# Side-chain replacements in a minibinder for bis(5'-nucleosyl)-tetraphosphatase

The target is bis(5'-nucleosyl)-tetraphosphatase [asymmetrical].

Target sequence: MSPRACGFIVFRRLRQQQQQRAAVEFLLLQTSYGGNHWTPPKGHVDPGENDLQTALRETHEEAGLGSEHLLLIPGFQHVMQYNVPKRNGGGVNLKTVVYLLAELKGGTEGQAVTLSHEHVAYRWCDVDEACCLAKFQEMQEALRSAHTTIVKEDEAGTLKK

Starting binder: DEFEDRYLKNYRFDWKNMSPDTYVEEMFEYYYDFIQQNRKELEKSPEGQAFIDYFYKLVNMEELPTEEEMLELVLLFIKAYKAIQ

Modelled complex:
């Protein structure tokens, strides 16, 4: 059985005082274990959960952000796959990680992040800083894809913020 | 060394507060990826090779590693990580 994890790439919009600029920041959490990786909130799919249910539960558990604080951006899904070791000499499993996209309501005045013990720090980053912190190509691709989606939606709409 | 001190503090906290099965699985995923991303550099250093050898020893065991075995792996990781910086 292949392991599956789901999470949210969470972004917030910066203050609207520069109305011709759609600047966003992404939420990254630093794990307390392993190499202290920076990734968006994510976790394993529990029995009986779908991807959205998992992403919501994990984002609430890891960042203190519940469904009432988030606006789901429909139609975004980034799937990454990579090998993880099987125990007891069984080779590797192919792990799947799915990221959905959500906006933090209220921008910089939105709900504050509250970390669980699994994370030691959080940071709101523009896309370049986020990719620098994430370091892994697969995560960088997900963050760039999310940023592109946000920019395209902004360019296609006649938005007054 | 702030990295080493923080990493070891987090190890001891997580070991006490996570299921051992879950903790070992998460750490093996991380260390496997670290090895795949850095194999050539790790193989060139004695610290890196020692970490790789011990990682696969633990991965290939039938039983779950003990706390002491996982701590040794963590200490080897720290040395290997520093050796390739």
């Amino acid at each position: 059985m292949s392991p599956r994890a789901c999470g949210f790439i969470v972004f917030r919009r910066l203050r609207q005082q520069q109305q011709q600029r759609a600047a966003v920041e992404f939420l990254l959490l630093q794990t307390s274990y392993g190499g202290n990786h920076w990734t968006p909130p994510k976790g394993h799919v529990d029995p009986g959960e779908n991807d959205l249910q998992t992403a919501l539960r994990e984002t609430h558990e890891e960042a203190g952000l519940g469904s009432e604080h988030l606006l789901l951006i429909p139609g975004f899904q980034h799937v990454m796959q990579y090998n993880v070791p099987k125990r007891n000499g069984g080779g590797v499993n192919l792990k799947t990680v799915v990221y959905l996209l959500a906006e933090l309501k209220g921008g910089t005045e939105g709900q504050a992040v509250t970390l669980s013990h699994e994370h030691v720090a959080y940071r709101w980053c523009d896309v370049d800083e986020a990719c620098c912190l994430a370091k892994f190509q697969e995560m960088q691709e997900a963050l760039r894809s999310a940023h592109t989606t946000i920019v395209k939606e902004d360019e296609a709409g006649t938005l007054k913020k | 060394d702030e990295f080493e001190d923080r990493y070891l503090k987090n190890y001891r906290f997580d070991w006490k507060n996570m299921s051992p099965d879950t903790y070992v699985e998460e750490m093996f995923e991380y260390y496997y990826d670290f090895i795949q991303q850095n194999r050539k550099e790790l193989e060139k250093s004695p610290e890196g090779q020692a970490f790789i050898d011990y990682f696969y020893k633990l991965v290939n065991m039938e039983e779950l590693p003990t706390e002491e075995e996982m701590l040794e792996l963590v200490l080897l990781f720290i040395k290997a990580y520093k050796a390739i910086q």

Every structure and effect on binding described here is a computed prediction, not a measurement.

## The binder's helices and the target's Ser32–His37 loop

With the starting binder as the template, R6I+E29Y+Y30Q ranks far worse. In the template, Arg6 hydrogen-bonds to target Asn36, Glu29 forms a salt bridge with target Lys95, and Tyr30 lies against target Gly34, Gly35 and His37. The mutant gives up both charges and that ring. It cannot be placed reliably on the target, and the loss cannot be assigned to any one replacement.

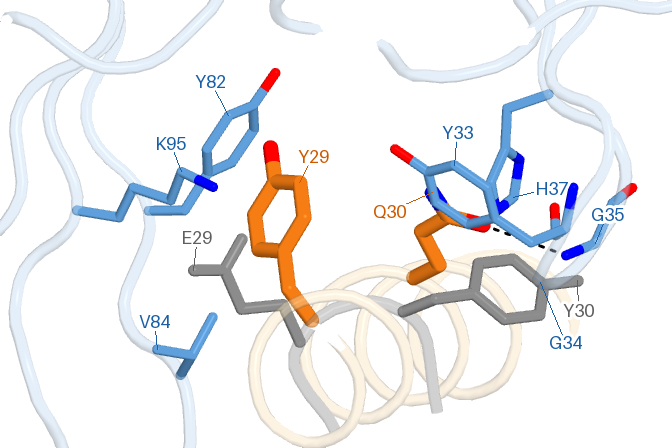
Y30Q and E29Y near target Gly34, His37 and Lys95, with old side chains in gray, new ones in orange and target residues in blue. The close-ups each come from a single predicted structure, whose polar contacts are dashed; the text follows the consensus of the predictions, so the two can differ.

N10E+Y30Q+N60Q is predicted to be very damaging. The template's Asn10 and Asn60 hydrogen-bond to the backbone of target Ser32 and Gly89, respectively. Again no dependable complex emerges. Both mutants share Y30Q, which casts suspicion on losing the ring without isolating its effect.

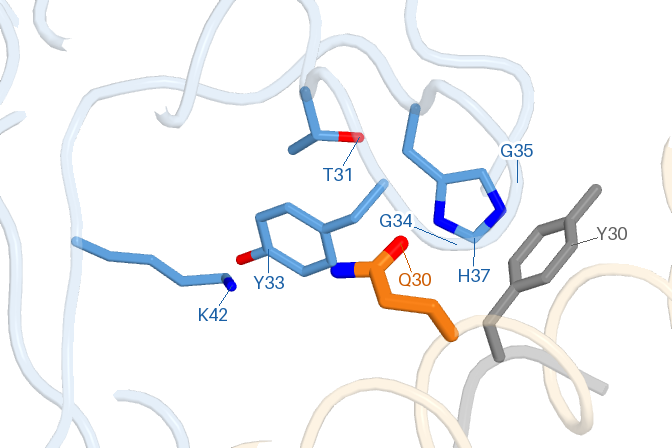
Y30Q beside target Tyr33, Gly34, Gly35 and His37.

M27L alone is predicted to bind far worse. Met27, on binder helix 2, rests against target Tyr33 and Gly34. Leucine is similarly hydrophobic but forks where methionine is slender and flexible, so its shape may fit this loop poorly. The mutant's placement is too uncertain to check that.

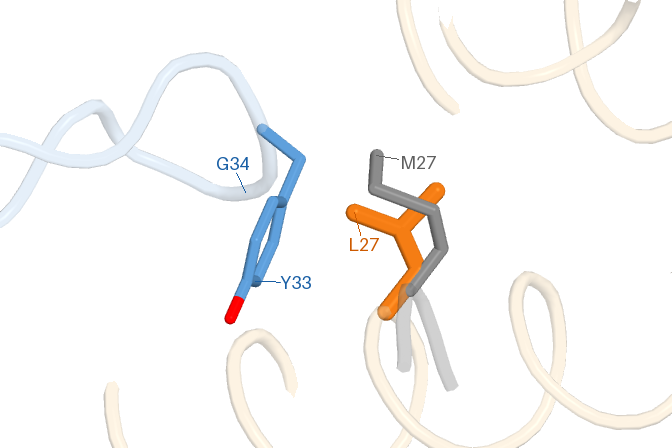
M27L next to target Tyr33 and Gly34.

## The target's Arg87 loop

V59A+M61K+L64K is computed to be strongly unfavorable. Val59, on binder helix 3, makes a backbone-to-backbone hydrogen bond with target Asn88, while Met61 and Leu64 in the following loop only graze target Arg87. Alanine could keep that bond, but the lysines might repel the arginine or loosen the binder's own packing. Without a trustworthy pose, the cause stays open.

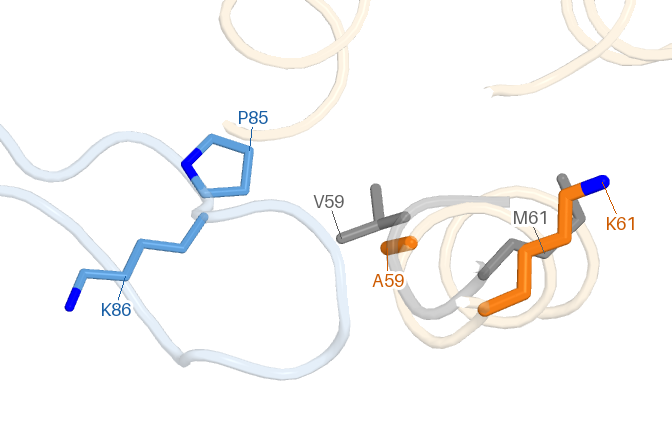
V59A and M61K near target Pro85 and Lys86, with the mutant laid onto the template's pose.

## Around target Phe136 and Glu138

With D33R, predicted affinity increases greatly. Asp33, on binder helix 2, touches target Phe136. Arginine keeps that contact, reaches target Tyr82 and forms a salt bridge with target Glu138. A long, positive side chain probably suits this aromatic and acidic patch better than a short, negative one. Binder Glu29 also gains a hydrogen bond to target Tyr82, although binder Arg6 and Tyr30 lose theirs. This mutant becomes the template.

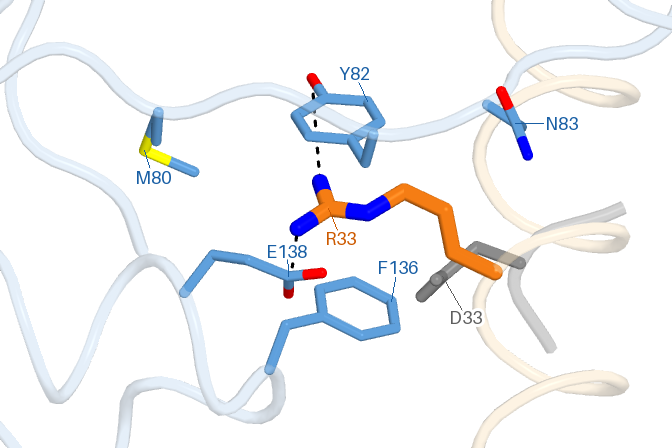
D33R among target Tyr82, Phe136 and Glu138.

## Helices 1 and 2 of the binder

D14G ranks better and is carried forward. Asp14, on binder helix 1, hydrogen-bonds to target Ser32 and the backbone of target Tyr33, whereas glycine hardly reaches the serine. Meanwhile, binder Phe13 gains contact with target Ser32 and Val120. Removing the aspartate may let that ring settle closer, or spare the cost of stripping water from a charge.

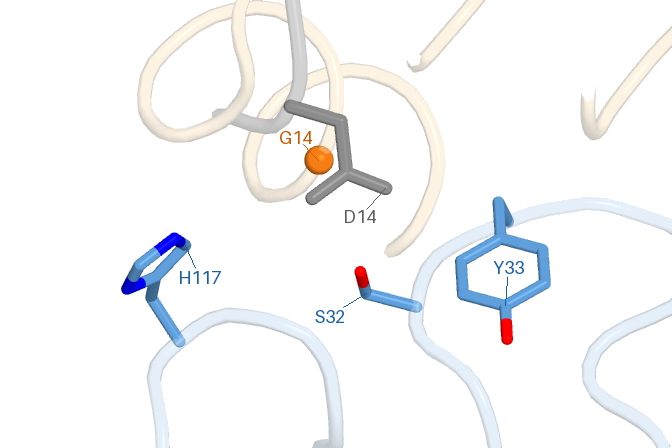
D14G near target Ser32, Tyr33 and His117.

Y7S+E25W+Y32W is predicted to bind far worse. The template's Tyr7 covers target Gly34, Gly35 and Asn36, while the small serine holds no lasting contact. Binder Trp25 meets target Pro85 through Arg87, where the glutamate touched target Met1. Binder Trp32 keeps the tyrosine's contacts with target Pro85 and Val92 but loses Asn83, and the bond from binder Val59 to target Asn88 disappears. Uncovering one target loop and crowding another could both contribute.

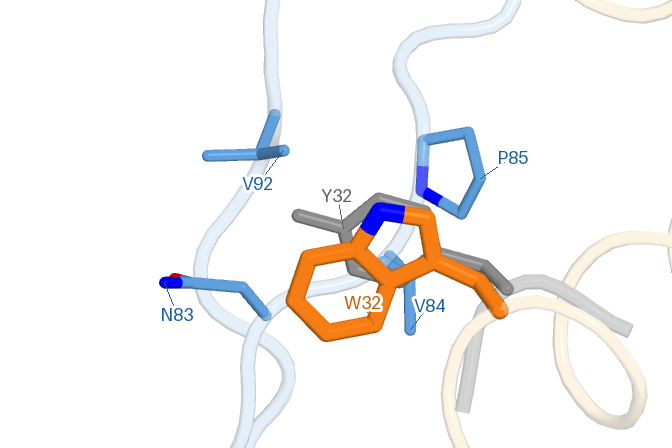
Y32W against target Asn83, Val84, Pro85 and Val92.

Y30K is computed to be highly unfavorable. The template's Tyr30 spreads across target Gly34, Gly35, His37 and Phe136. Lysine touches target Tyr33 and His37 and brings its positive charge close to target Lys42. Glycines leave backbone exposed for a flat ring to lie on, so lost packing is a likely cause, compounded by repulsion. A need for the ring would also fit both Y30Q mutants.

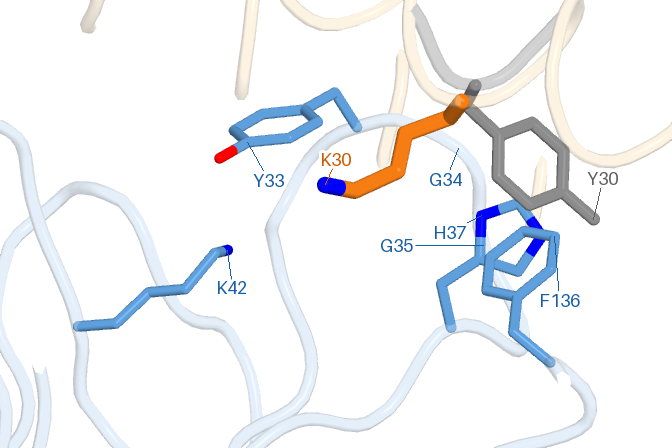
Y30K with target Gly34, Gly35, His37, Lys42 and Phe136.

Y7F+Y11F+M27T is predicted to be advantageous and becomes the template. Binder Phe7 stays against target Gly35 and Asn36 but loses the tyrosine's hydrogen bond to the backbone of target Gly34. Binder Thr27 and Tyr31 now bond to that backbone, where Met27 offered only packing, and binder Phe77 meets target Gly35. Binder position 11 remains peripheral. Threonine's short, polar side chain may suit the loop in a way leucine does not, though the gain belongs to the replacements as a group.

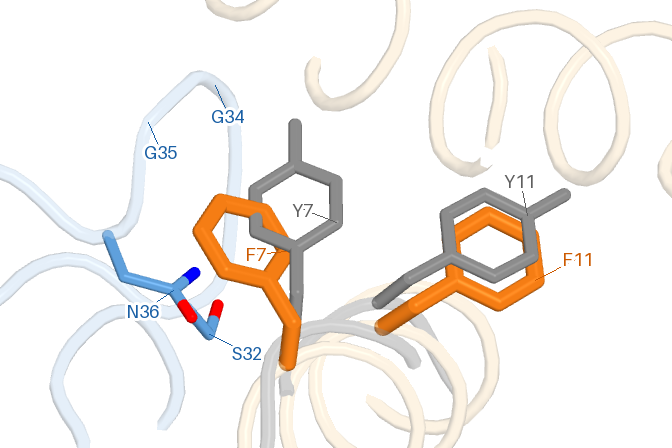
Y7F and Y11F near target Ser32, Gly34, Gly35 and Asn36.

E29Y is predicted to be tolerated, ranking about level with the template, which stays unchanged. Binder Glu29 has a salt bridge to target Lys95 and a hydrogen bond to target Tyr82. Tyrosine loses both and lies against target Val84, Pro85 and Lys95. Its broad ring apparently compensates for the missing polar interactions.

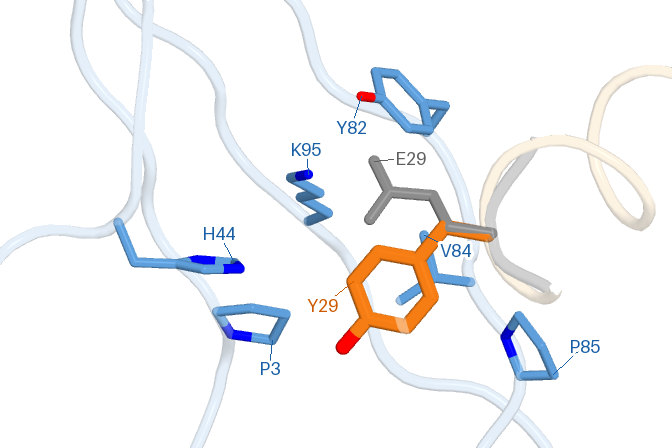
E29Y beside target Tyr82, Val84, Pro85 and Lys95.

For R6S+F7Q+E26M, predicted affinity decreases. Binder position 6 is marginal before and after, and Met26 touches target Tyr33 just as the glutamate does. Binder Gln7 gains hydrogen bonds to target Asn36 and the Gly35 backbone, but the ring's packing against Asn36 is gone, as is binder Tyr31's bond to target Gly34. Aromatic cover may be worth more here than new hydrogen bonds, although F7Q is not tested alone.

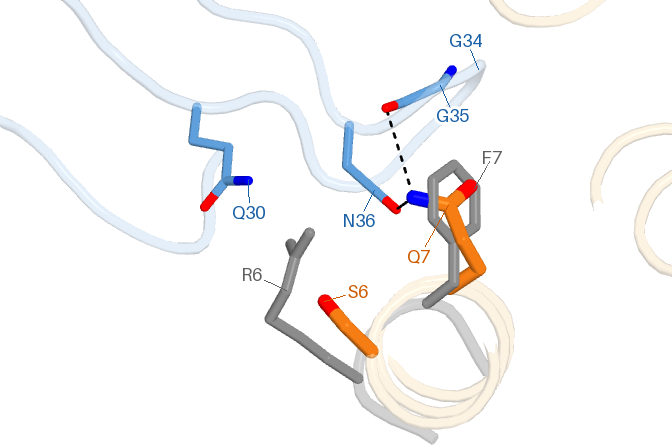
F7Q and R6S near target Gln30, Gly35 and Asn36.

## Target Arg87 and the neighboring strands

L64K leaves predicted affinity essentially unchanged and is not kept. Leucine and lysine alike only brush target Arg87 from the binder's loop. This suggests that V59A+M61K+L64K suffers from its other replacements, though the template has changed since then.

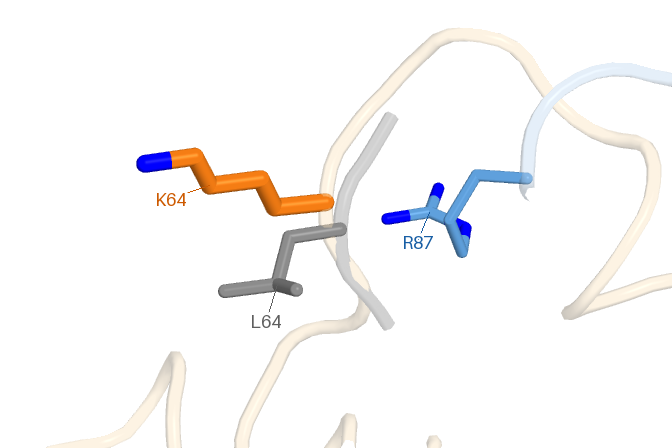
L64K beside target Arg87.

Y32F+E63M+L64Q ranks about the same, so the template stands. Binder Phe32 keeps the tyrosine's contacts with target Asn83, Pro85 and Val92 and adds Val84, suggesting that the hydroxyl is dispensable. Binder position 63 bonds to target Arg87 through its backbone, which methionine preserves. Binder Gln64 and the backbones of Val59 and Met61 gain bonds to that arginine, perhaps offset by binder Glu29 losing its hold on target Tyr82.

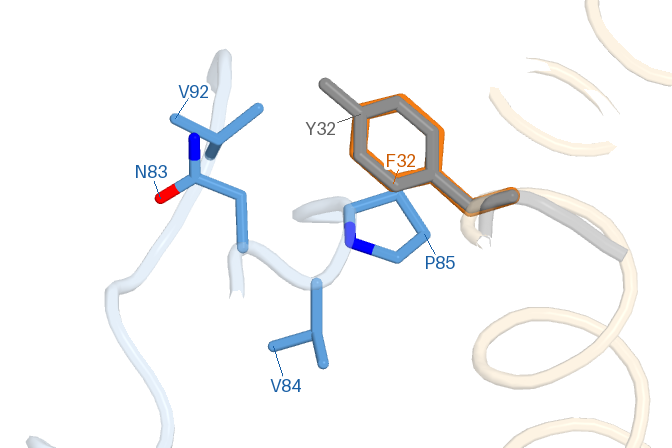
Y32F against target Asn83, Val84, Pro85 and Val92.

## From target Gly34 across to Pro85 and Lys95

F7L+T27Q+E29L is predicted to be severely damaging. It removes the binder's ring over target Gly35, the threonine that bonds to target Gly34 and the charge paired with target Lys95. No reliable complex shows what takes their place. Since E29Y is tolerated without the salt bridge, binder positions 7 and 27 are the likelier suspects.

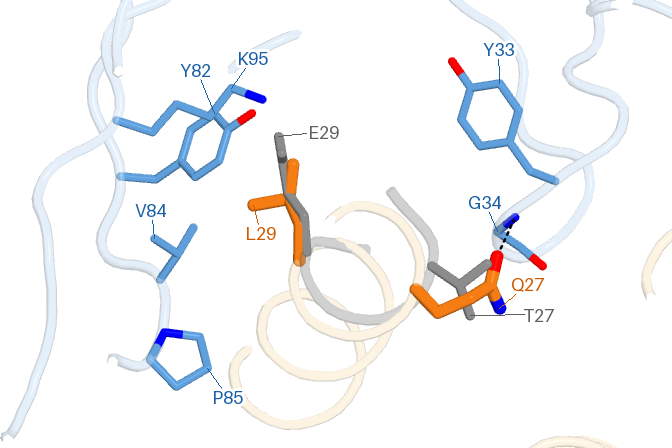
E29L and T27Q near target Gly34, Tyr82, Val84 and Lys95.

G14H+E26M+E29D ranks far worse. Unlike glycine, binder His14 presses against target Ser32 and His117, bonding to the latter's backbone, while binder Phe13 loses target Val120. Binder Met26 still touches target Tyr33. The shorter Asp29 keeps its salt bridge to target Lys95 but no longer reaches Tyr82. Bulk at position 14 may undo the benefit of glycine, but these contacts do not single out a cause.

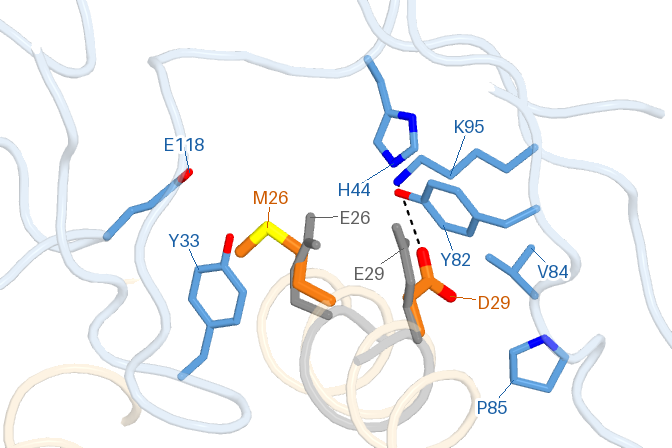
E29D and E26M near target Tyr33, Tyr82, Val84 and Lys95.

Y32V is predicted to bind worse. The template's Tyr32 spans target Asn83, Pro85 and Val92, whereas valine reaches only the proline. It is probably too small for this surface, and it is also less suited to a helix. The phenylalanine and tryptophan mutants are consistent with a preference for a medium-sized ring, though both carry other replacements.

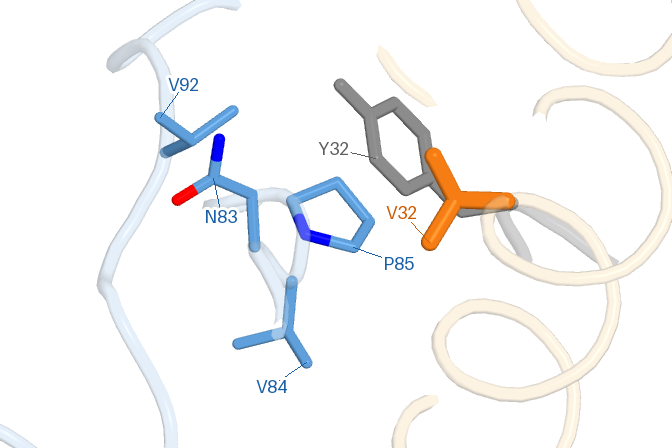
Y32V facing target Asn83, Val84, Pro85 and Val92.

## The whole interface

The best design carries Y7F+Y11F+D14G+M27T+D33R. It ranks far better than the start, and its interface is predicted with confidence.

Final binder: DEFEDRFLKNFRFGWKNMSPDTYVEETFEYYYRFIQQNRKELEKSPEGQAFIDYFYKLVNMEELPTEEEMLELVLLFIKAYKAIQ

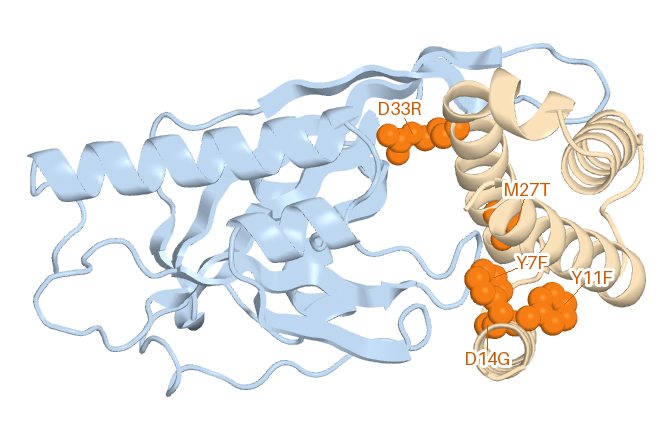
The final complex, with the target in pale blue, the binder in pale orange and side chains that differ from the start as orange spheres.

The predictions favor an interface built around binder helix 2. The clearest preferences are arginine at 33 to pair with target Glu138, tyrosine at 30 over target Gly34 and Gly35, and tyrosine or phenylalanine at 32 against target Pro85 and Val92. On helix 1, they favor glycine at 14 and an aromatic ring at 7. Threonine at 27, bonded to the target's Gly34 backbone, is favored together with phenylalanines at 7 and 11.

There is more freedom at binder position 29, which accepts glutamate or tyrosine, and at 63 and 64, in a loop that holds target Arg87 mainly through its backbone. The predictions argue against leucine at 27, lysine at 30, valine at 32 and aspartate at 14 or 33. Less directly, they also disfavor a bulky residue at 14 and trading the ring at 7 or 30 for a polar side chain.